Client: A leucine on one helix of this response regulator from Methanobacteriaceae sits in the middle of the binding site. Here is the target: MNYRPIKVLLIEDDPNHARALEAMLERVKEFDYVLVHCYKLHDGLEELKNTKFDVILLDLRLPDSEGISTFRAVHSNFPEIPIVIFTALFNHEIALQSLKEGAQEYLFKGEFDGQDLSTAIMHSMARVQHLLSLKTVYST

And the starting minibinder: GLSPDERFADALERLYDEVRDHPGELTIPEVAARLAEIKRRYGPEADPEFRDRAPRFYMTAIARLL

Modelled complex:
Amino acid sequence: MNYRPIKVLLIEDDPNHARALEAMLERVKEFDYVLVHCYKLHDGLEELKNTKFDVILLDLRLPDSEGISTFRAVHSNFPEIPIVIFTALFNHEIALQSLKEGAQEYLFKGEFDGQDLSTAIMHSMARVQHLLSLKTVYST
Amino acid sequence: GLSPDERFADALERLYDEVRDHPGELTIPEVAARLAEIKRRYGPEADPEFRDRAPRFYMTAIARLL
Repeated sequence: MNYRPIKVLLIEDDPNHARALEAMLERVKEFDYVLVHCYKLHDGLEELKNTKFDVILLDLRLPDSEGISTFRAVHSNFPEIPIVIFTALFNHEIALQSLKEGAQEYLFKGEFDGQDLSTAIMHSMARVQHLLSLKTVYST
Repeated sequence: GLSPDERFADALERLYDEVRDHPGELTIPEVAARLAEIKRRYGPEADPEFRDRAPRFYMTAIARLL
């Protein structure tokens, strides 16, 4: 059975930050991926309605949304898709609250590398898959 | 002693242990204030030559305890 690439949605308004993040992913050897990049929250939400993604890489500071409300808008509509936050919003309270509410990771821009990003993606997918399997066991 | 990375990791581990061992006693604002102080004291802003490869995922682990 052929391995299918991980489908990654990136929601990031700064093209330099998006290029930097994609450059990190290109150095990852642990998985193949397909990246779809949206610049605004609204466009990301529309893309999520039309395509199934394995993971969302989400900046909290976007032209049309900022802070925890950005996370909540994505998570409330697509709770089964792991969200890895990467952002220049250096706020530990927002970080802890987002993580408590179901974000899988909260990475500060400039403070992680490609191995950290790869690990965050793989751990986030594994944790959500495990959680979904537990819900199946305990809800029946 | 300890390198800047080791001091940062040690401080994070101690905070994790405190939250784990005292469930329900610390709030998110209190833990956030502790994390900001740890980063200010031991993080890259305190030492410009510090490589920011210290444990990235302790914040996630701590949040799961809250």

Consultant: That is target L96, covered by binder helices 2 and 3, with strand residues L107 and F108 and acidic E111, D113 and D116 nearby. Every structure here, and every rise, fall or tie in affinity, is computed rather than measured.

Client: What about binder mutations A36Q and L66Y? A36 grazes target H92, and L66 grazes target K100.

Consultant: Predicted affinity is far lower, with no reliable pose. Either larger side chain might crowd the interface edge.

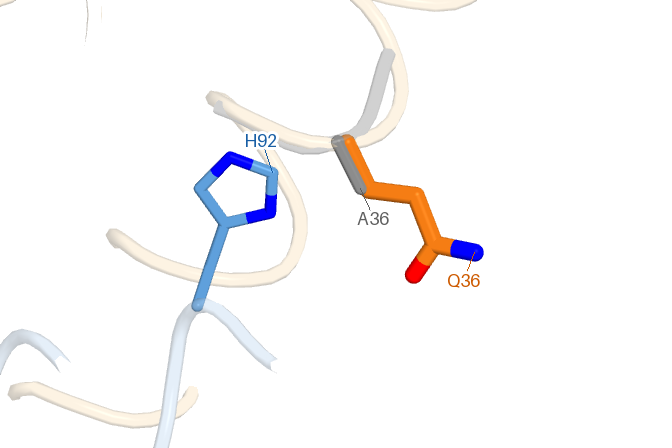
A36Q overlaid on the earlier pose near H92, with the old side chain gray, the new orange and target residues blue. Only one of the repeated predictions is pictured each time, with dashes for its possible hydrogen bonds; a bond that most other predictions lack is treated as absent in the text.

Client: And F57I? F57 rests on target E105, L107, T119 and A120.

Consultant: This variant's predicted affinity is much lower, and its placement is uncertain. Branched isoleucine may not replace the ring's broad contact in this arrangement.

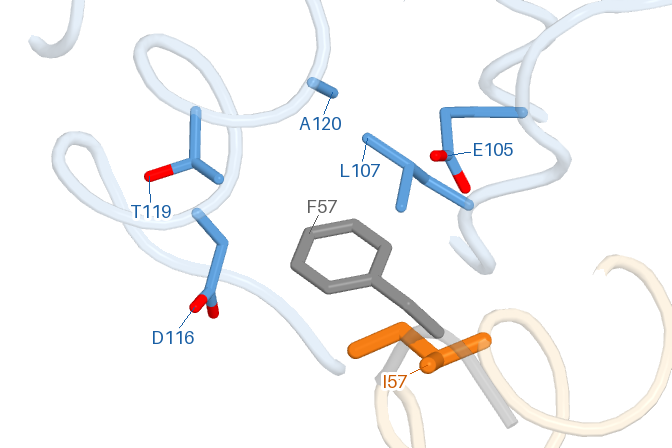
F57I overlaid on the earlier pose near E105, L107, T119 and A120.

Client: Y16R with M59I? Y16 has no lasting contact, while M59 touches target H92, A95, L96, Y106 and F108.

Consultant: Predicted affinity is higher, making this the current lead. I59 keeps H92, L96 and F108, and R16 stays off the target. A less flexible hydrophobic side chain may suit this patch, though neither mutation is isolated.

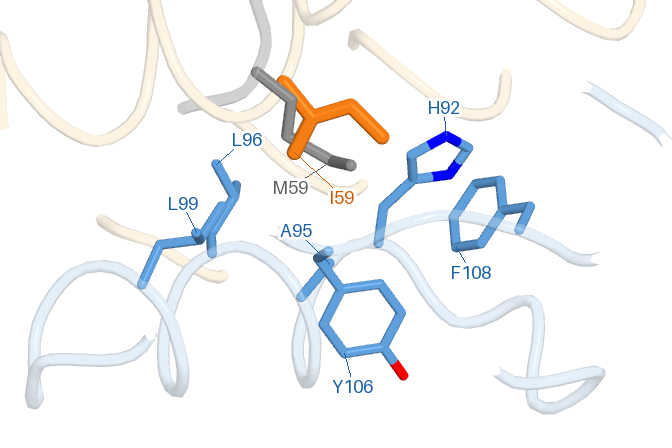
M59I with H92, L96 and F108.

Client: Next, A32E with I59V. A32 lies against target H92 and E93, and I59 against H92, L96 and F108.

Consultant: The pair gives far lower predicted affinity and no dependable pose. Glutamate could repel E93, and valine could leave a gap.

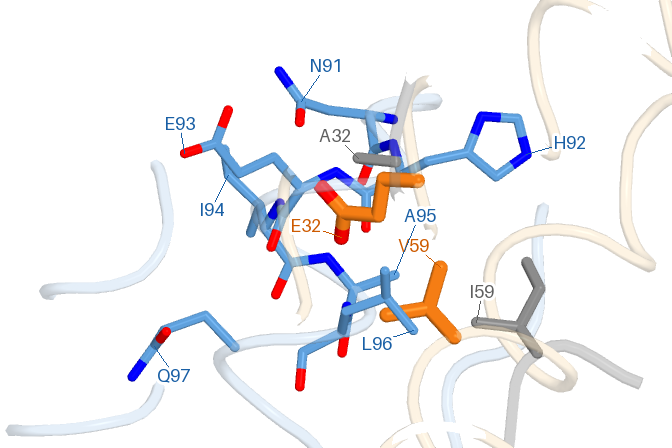
I59V and A32E overlaid on the earlier pose near H92, E93 and L96.

Client: L66E alone? In the current lead, L66 contacts target L96.

Consultant: Far lower predicted affinity again, without a settled pose. A charge probably makes poor cover for that leucine.

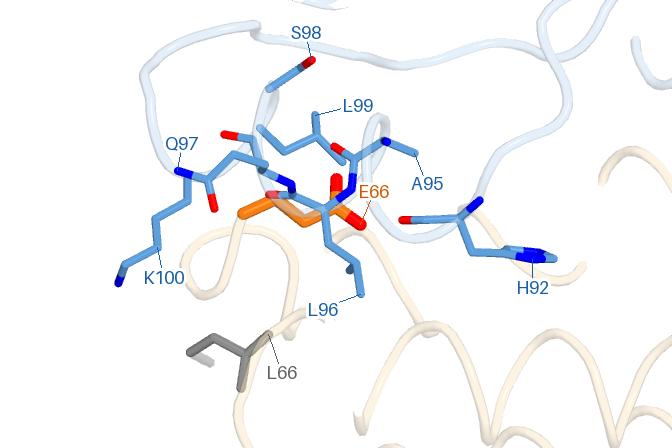
L66E overlaid on the earlier pose near L96 and K100.

Client: What does P55F do? P55 has no consistent target contact.

Consultant: It brings higher predicted affinity and becomes the current lead. F55 lies against target H92. Binder R53 gains a salt bridge to D113, D52 approaches the like-charged E111, and F57 leaves the target. The added ring may help, as may removing proline from helix 3.

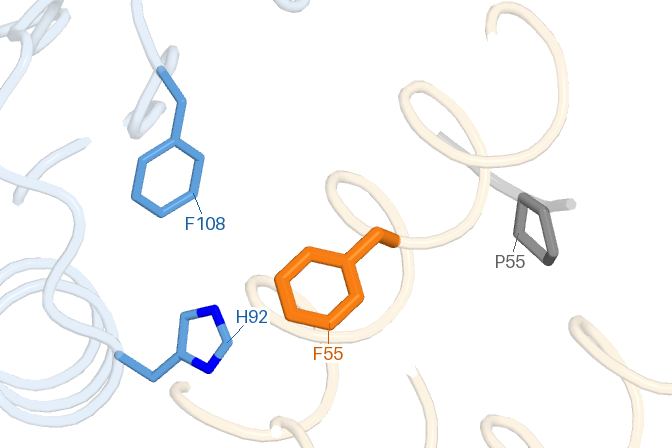
P55F with H92 and F108, the old binder overlaid on the new pose.

Client: R56W with I59L? R56 touches target L107, bridges to D116 and hydrogen-bonds to the E111 backbone. I59 now sits on L96 and L99.

Consultant: Predicted affinity ends up far lower. W56 hydrogen-bonds to target E105 and touches L107 and A120, while L59 adds A95 and F108. These contacts apparently cannot replace arginine's polar links, although the leucine may also cost something.

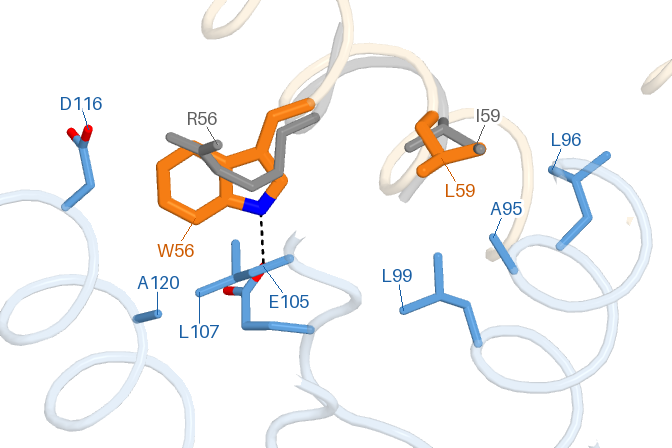
R56W and I59L with L96, L99, E105, L107 and D116.

Client: K39R with F55Q? K39 pairs with target E111, and F55 leans on H92.

Consultant: Here predicted affinity is lower. R39 keeps the salt bridge and Q55 hydrogen-bonds to H92, but binder I59 loses target L96. Giving up the ring plausibly loosens the hydrophobic packing.

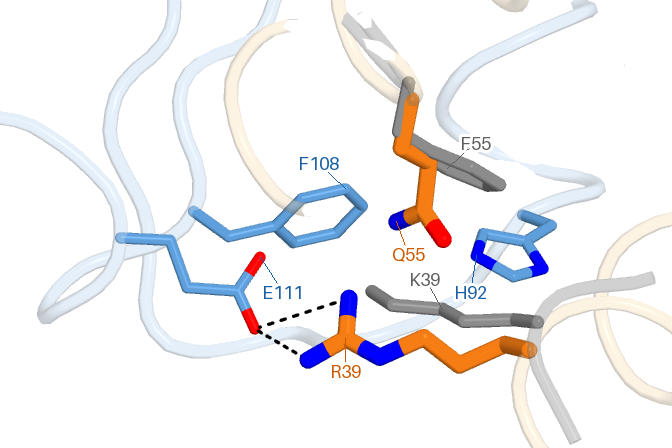
F55Q and K39R with H92, F108 and E111.

Client: A32M with R64E? A32 meets target H92 and E93. R64 hydrogen-bonds to the Q104 backbone, near the like-charged R127.

Consultant: Much lower predicted affinity, with no trustworthy pose. Methionine may not fit, and glutamate cannot donate that hydrogen bond, whatever it might gain from R127.

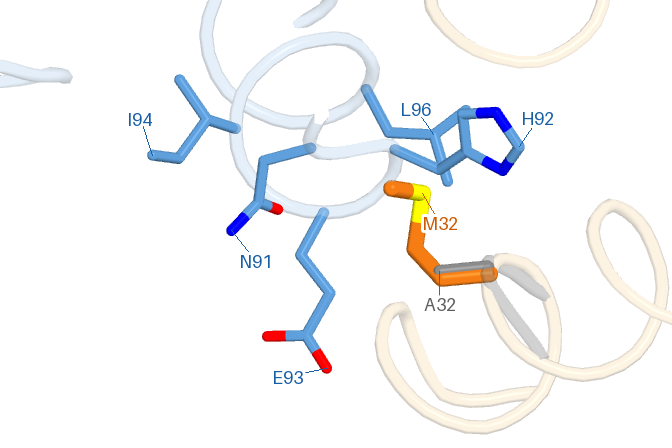
A32M overlaid on the earlier pose near H92 and E93.

Client: L35Y with R53Y? L35 covers target L96, and R53 bridges to D113 and D116.

Consultant: Predicted affinity comes out far lower. Y35 touches H92 instead of L96, Y53 holds no steady contact, and binder R56 loses target L107. Lost leucine cover and lost charge pairing could both matter.

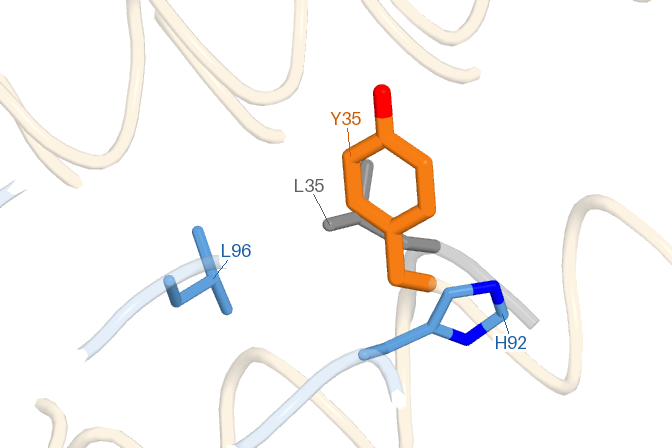
L35Y with H92 and L96.

Client: A36G with I62A? They only brush target H92 and L96, respectively.

Consultant: For this variant predicted affinity is far lower and the pose is unresolved. Such faint contacts don't explain it, but glycine may weaken helix 2, or alanine the binder's own packing.

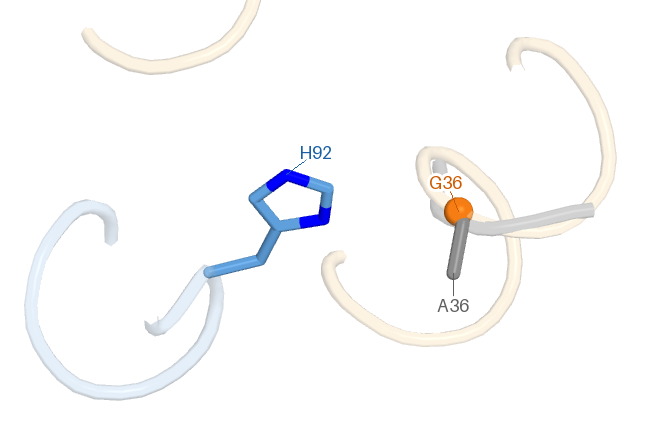
A36G overlaid on the earlier pose near H92.

Client: P29A? The proline rests on target E93.

Consultant: Predicted affinity is essentially unchanged, so the current lead stays. A29 hardly reaches E93, and binder R64 gains a hydrogen bond to the target's A103 backbone. The proline contact seems dispensable.

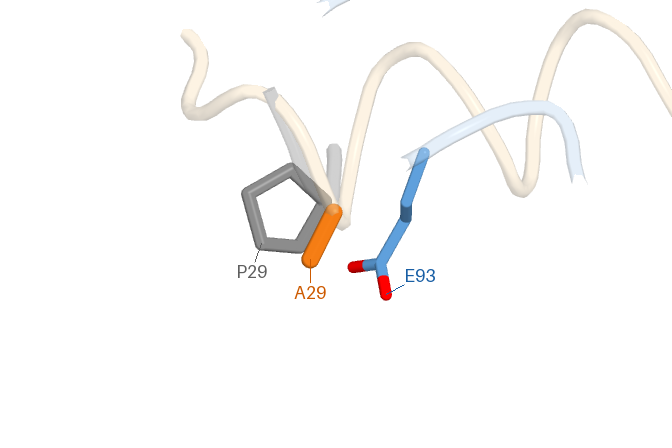
P29A with E93.

Client: L35Y with L66P? L35 sits on target L96, and L66 skims L96 and K100.

Consultant: That combination has far lower predicted affinity and no convincing pose. Both leucines border L96, so disturbed packing there is plausible, but their effects can't be separated.

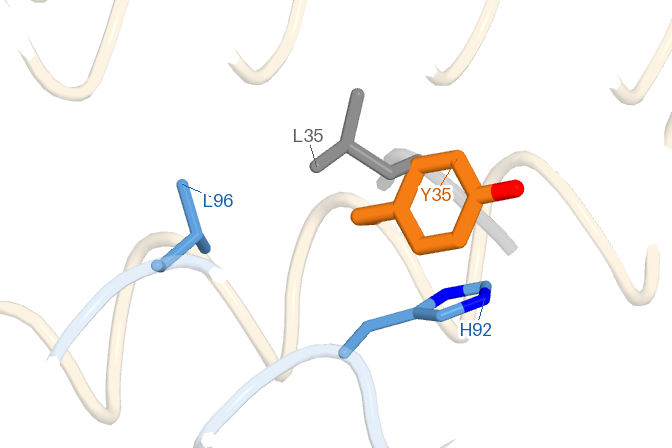
L35Y with H92 and L96.

Client: E49K with F57R? E49 is near the like-charged target D113, and F57 no longer has a steady contact.

Consultant: Predicted affinity is higher, and this becomes the current lead. K49 forms a salt bridge with D113, while R57 makes no lasting contact. Turning repulsion into attraction is the likeliest reason, though R57 could contribute. Unlike F57I, this replacement comes after the ring has left the interface.

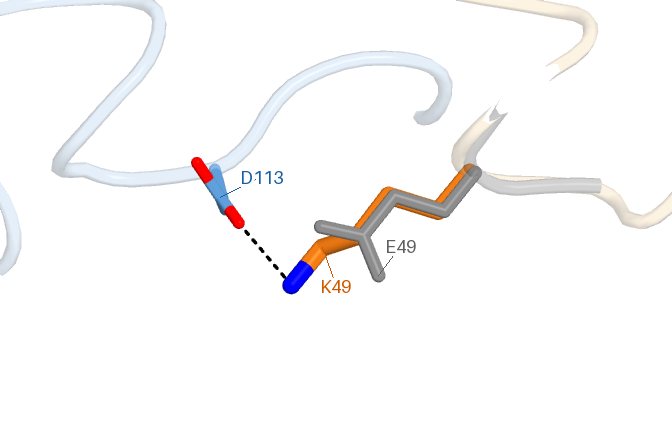
E49K with D113.

Client: E13R with P29A? E13 is off the interface, and P29 touches target E93.

Consultant: Predicted affinity stays about level, so neither is kept. R13 has no steady contact and A29 just grazes E93, suggesting both positions are tolerant.

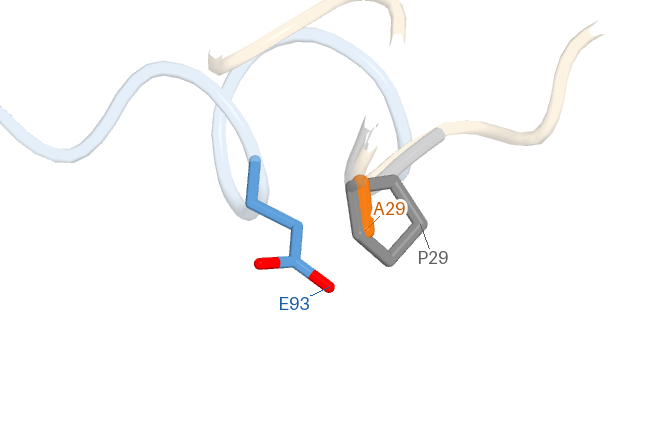
P29A with E93.

Client: R53K with I62F? R53 bridges to target D113 and D116, and I62 brushes L96.

Consultant: The result is lower predicted affinity. K53 holds neither bridge, and F62 still only brushes L96. Binder L66 gains target L96, while T60 loses L99. Arginine's reach and forked tip may matter beyond its charge, though F62 could share responsibility.

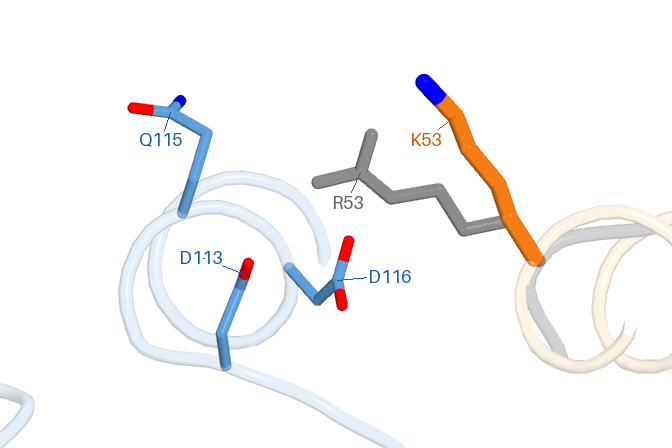
R53K with D113 and D116.

Client: Which design is best overall?

Consultant: The one carrying Y16R, M59I, P55F, E49K and F57R. Its predicted affinity is far higher than the start's, and its modelled interface is confident: GLSPDERFADALERLRDEVRDHPGELTIPEVAARLAEIKRRYGPEADPKFRDRAFRRYITAIARLL

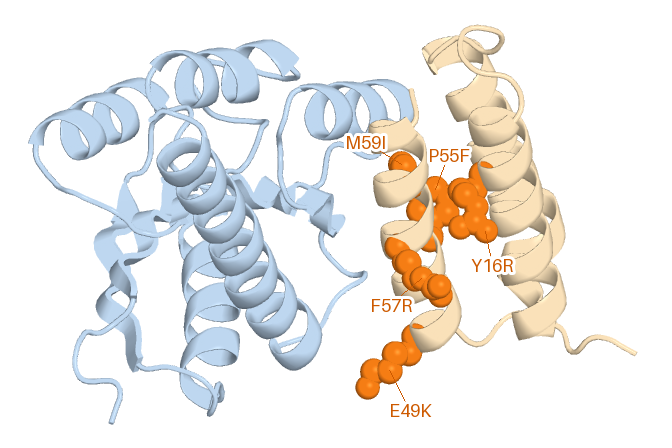
The final complex, target pale blue and binder pale orange, with side chains that differ from the start as orange spheres.

Client: So what does this target want?

Consultant: The predictions favor hydrophobic cover for target L96 and L99, supplied by binder I28, V31, L35, I59, T60 and A63, plus an aromatic F55 against target H92 and F108. Beside that patch they favor positive side chains: binder K39 for target E111, K49 and R53 for D113, and R53 and R56 for D116.

They argue against a charge at binder position 66 and, less firmly because those mutations come in pairs, against enlarging A32, changing A36, trimming I59 or I62, placing tyrosine at 35, or replacing the arginines at 53 and 56.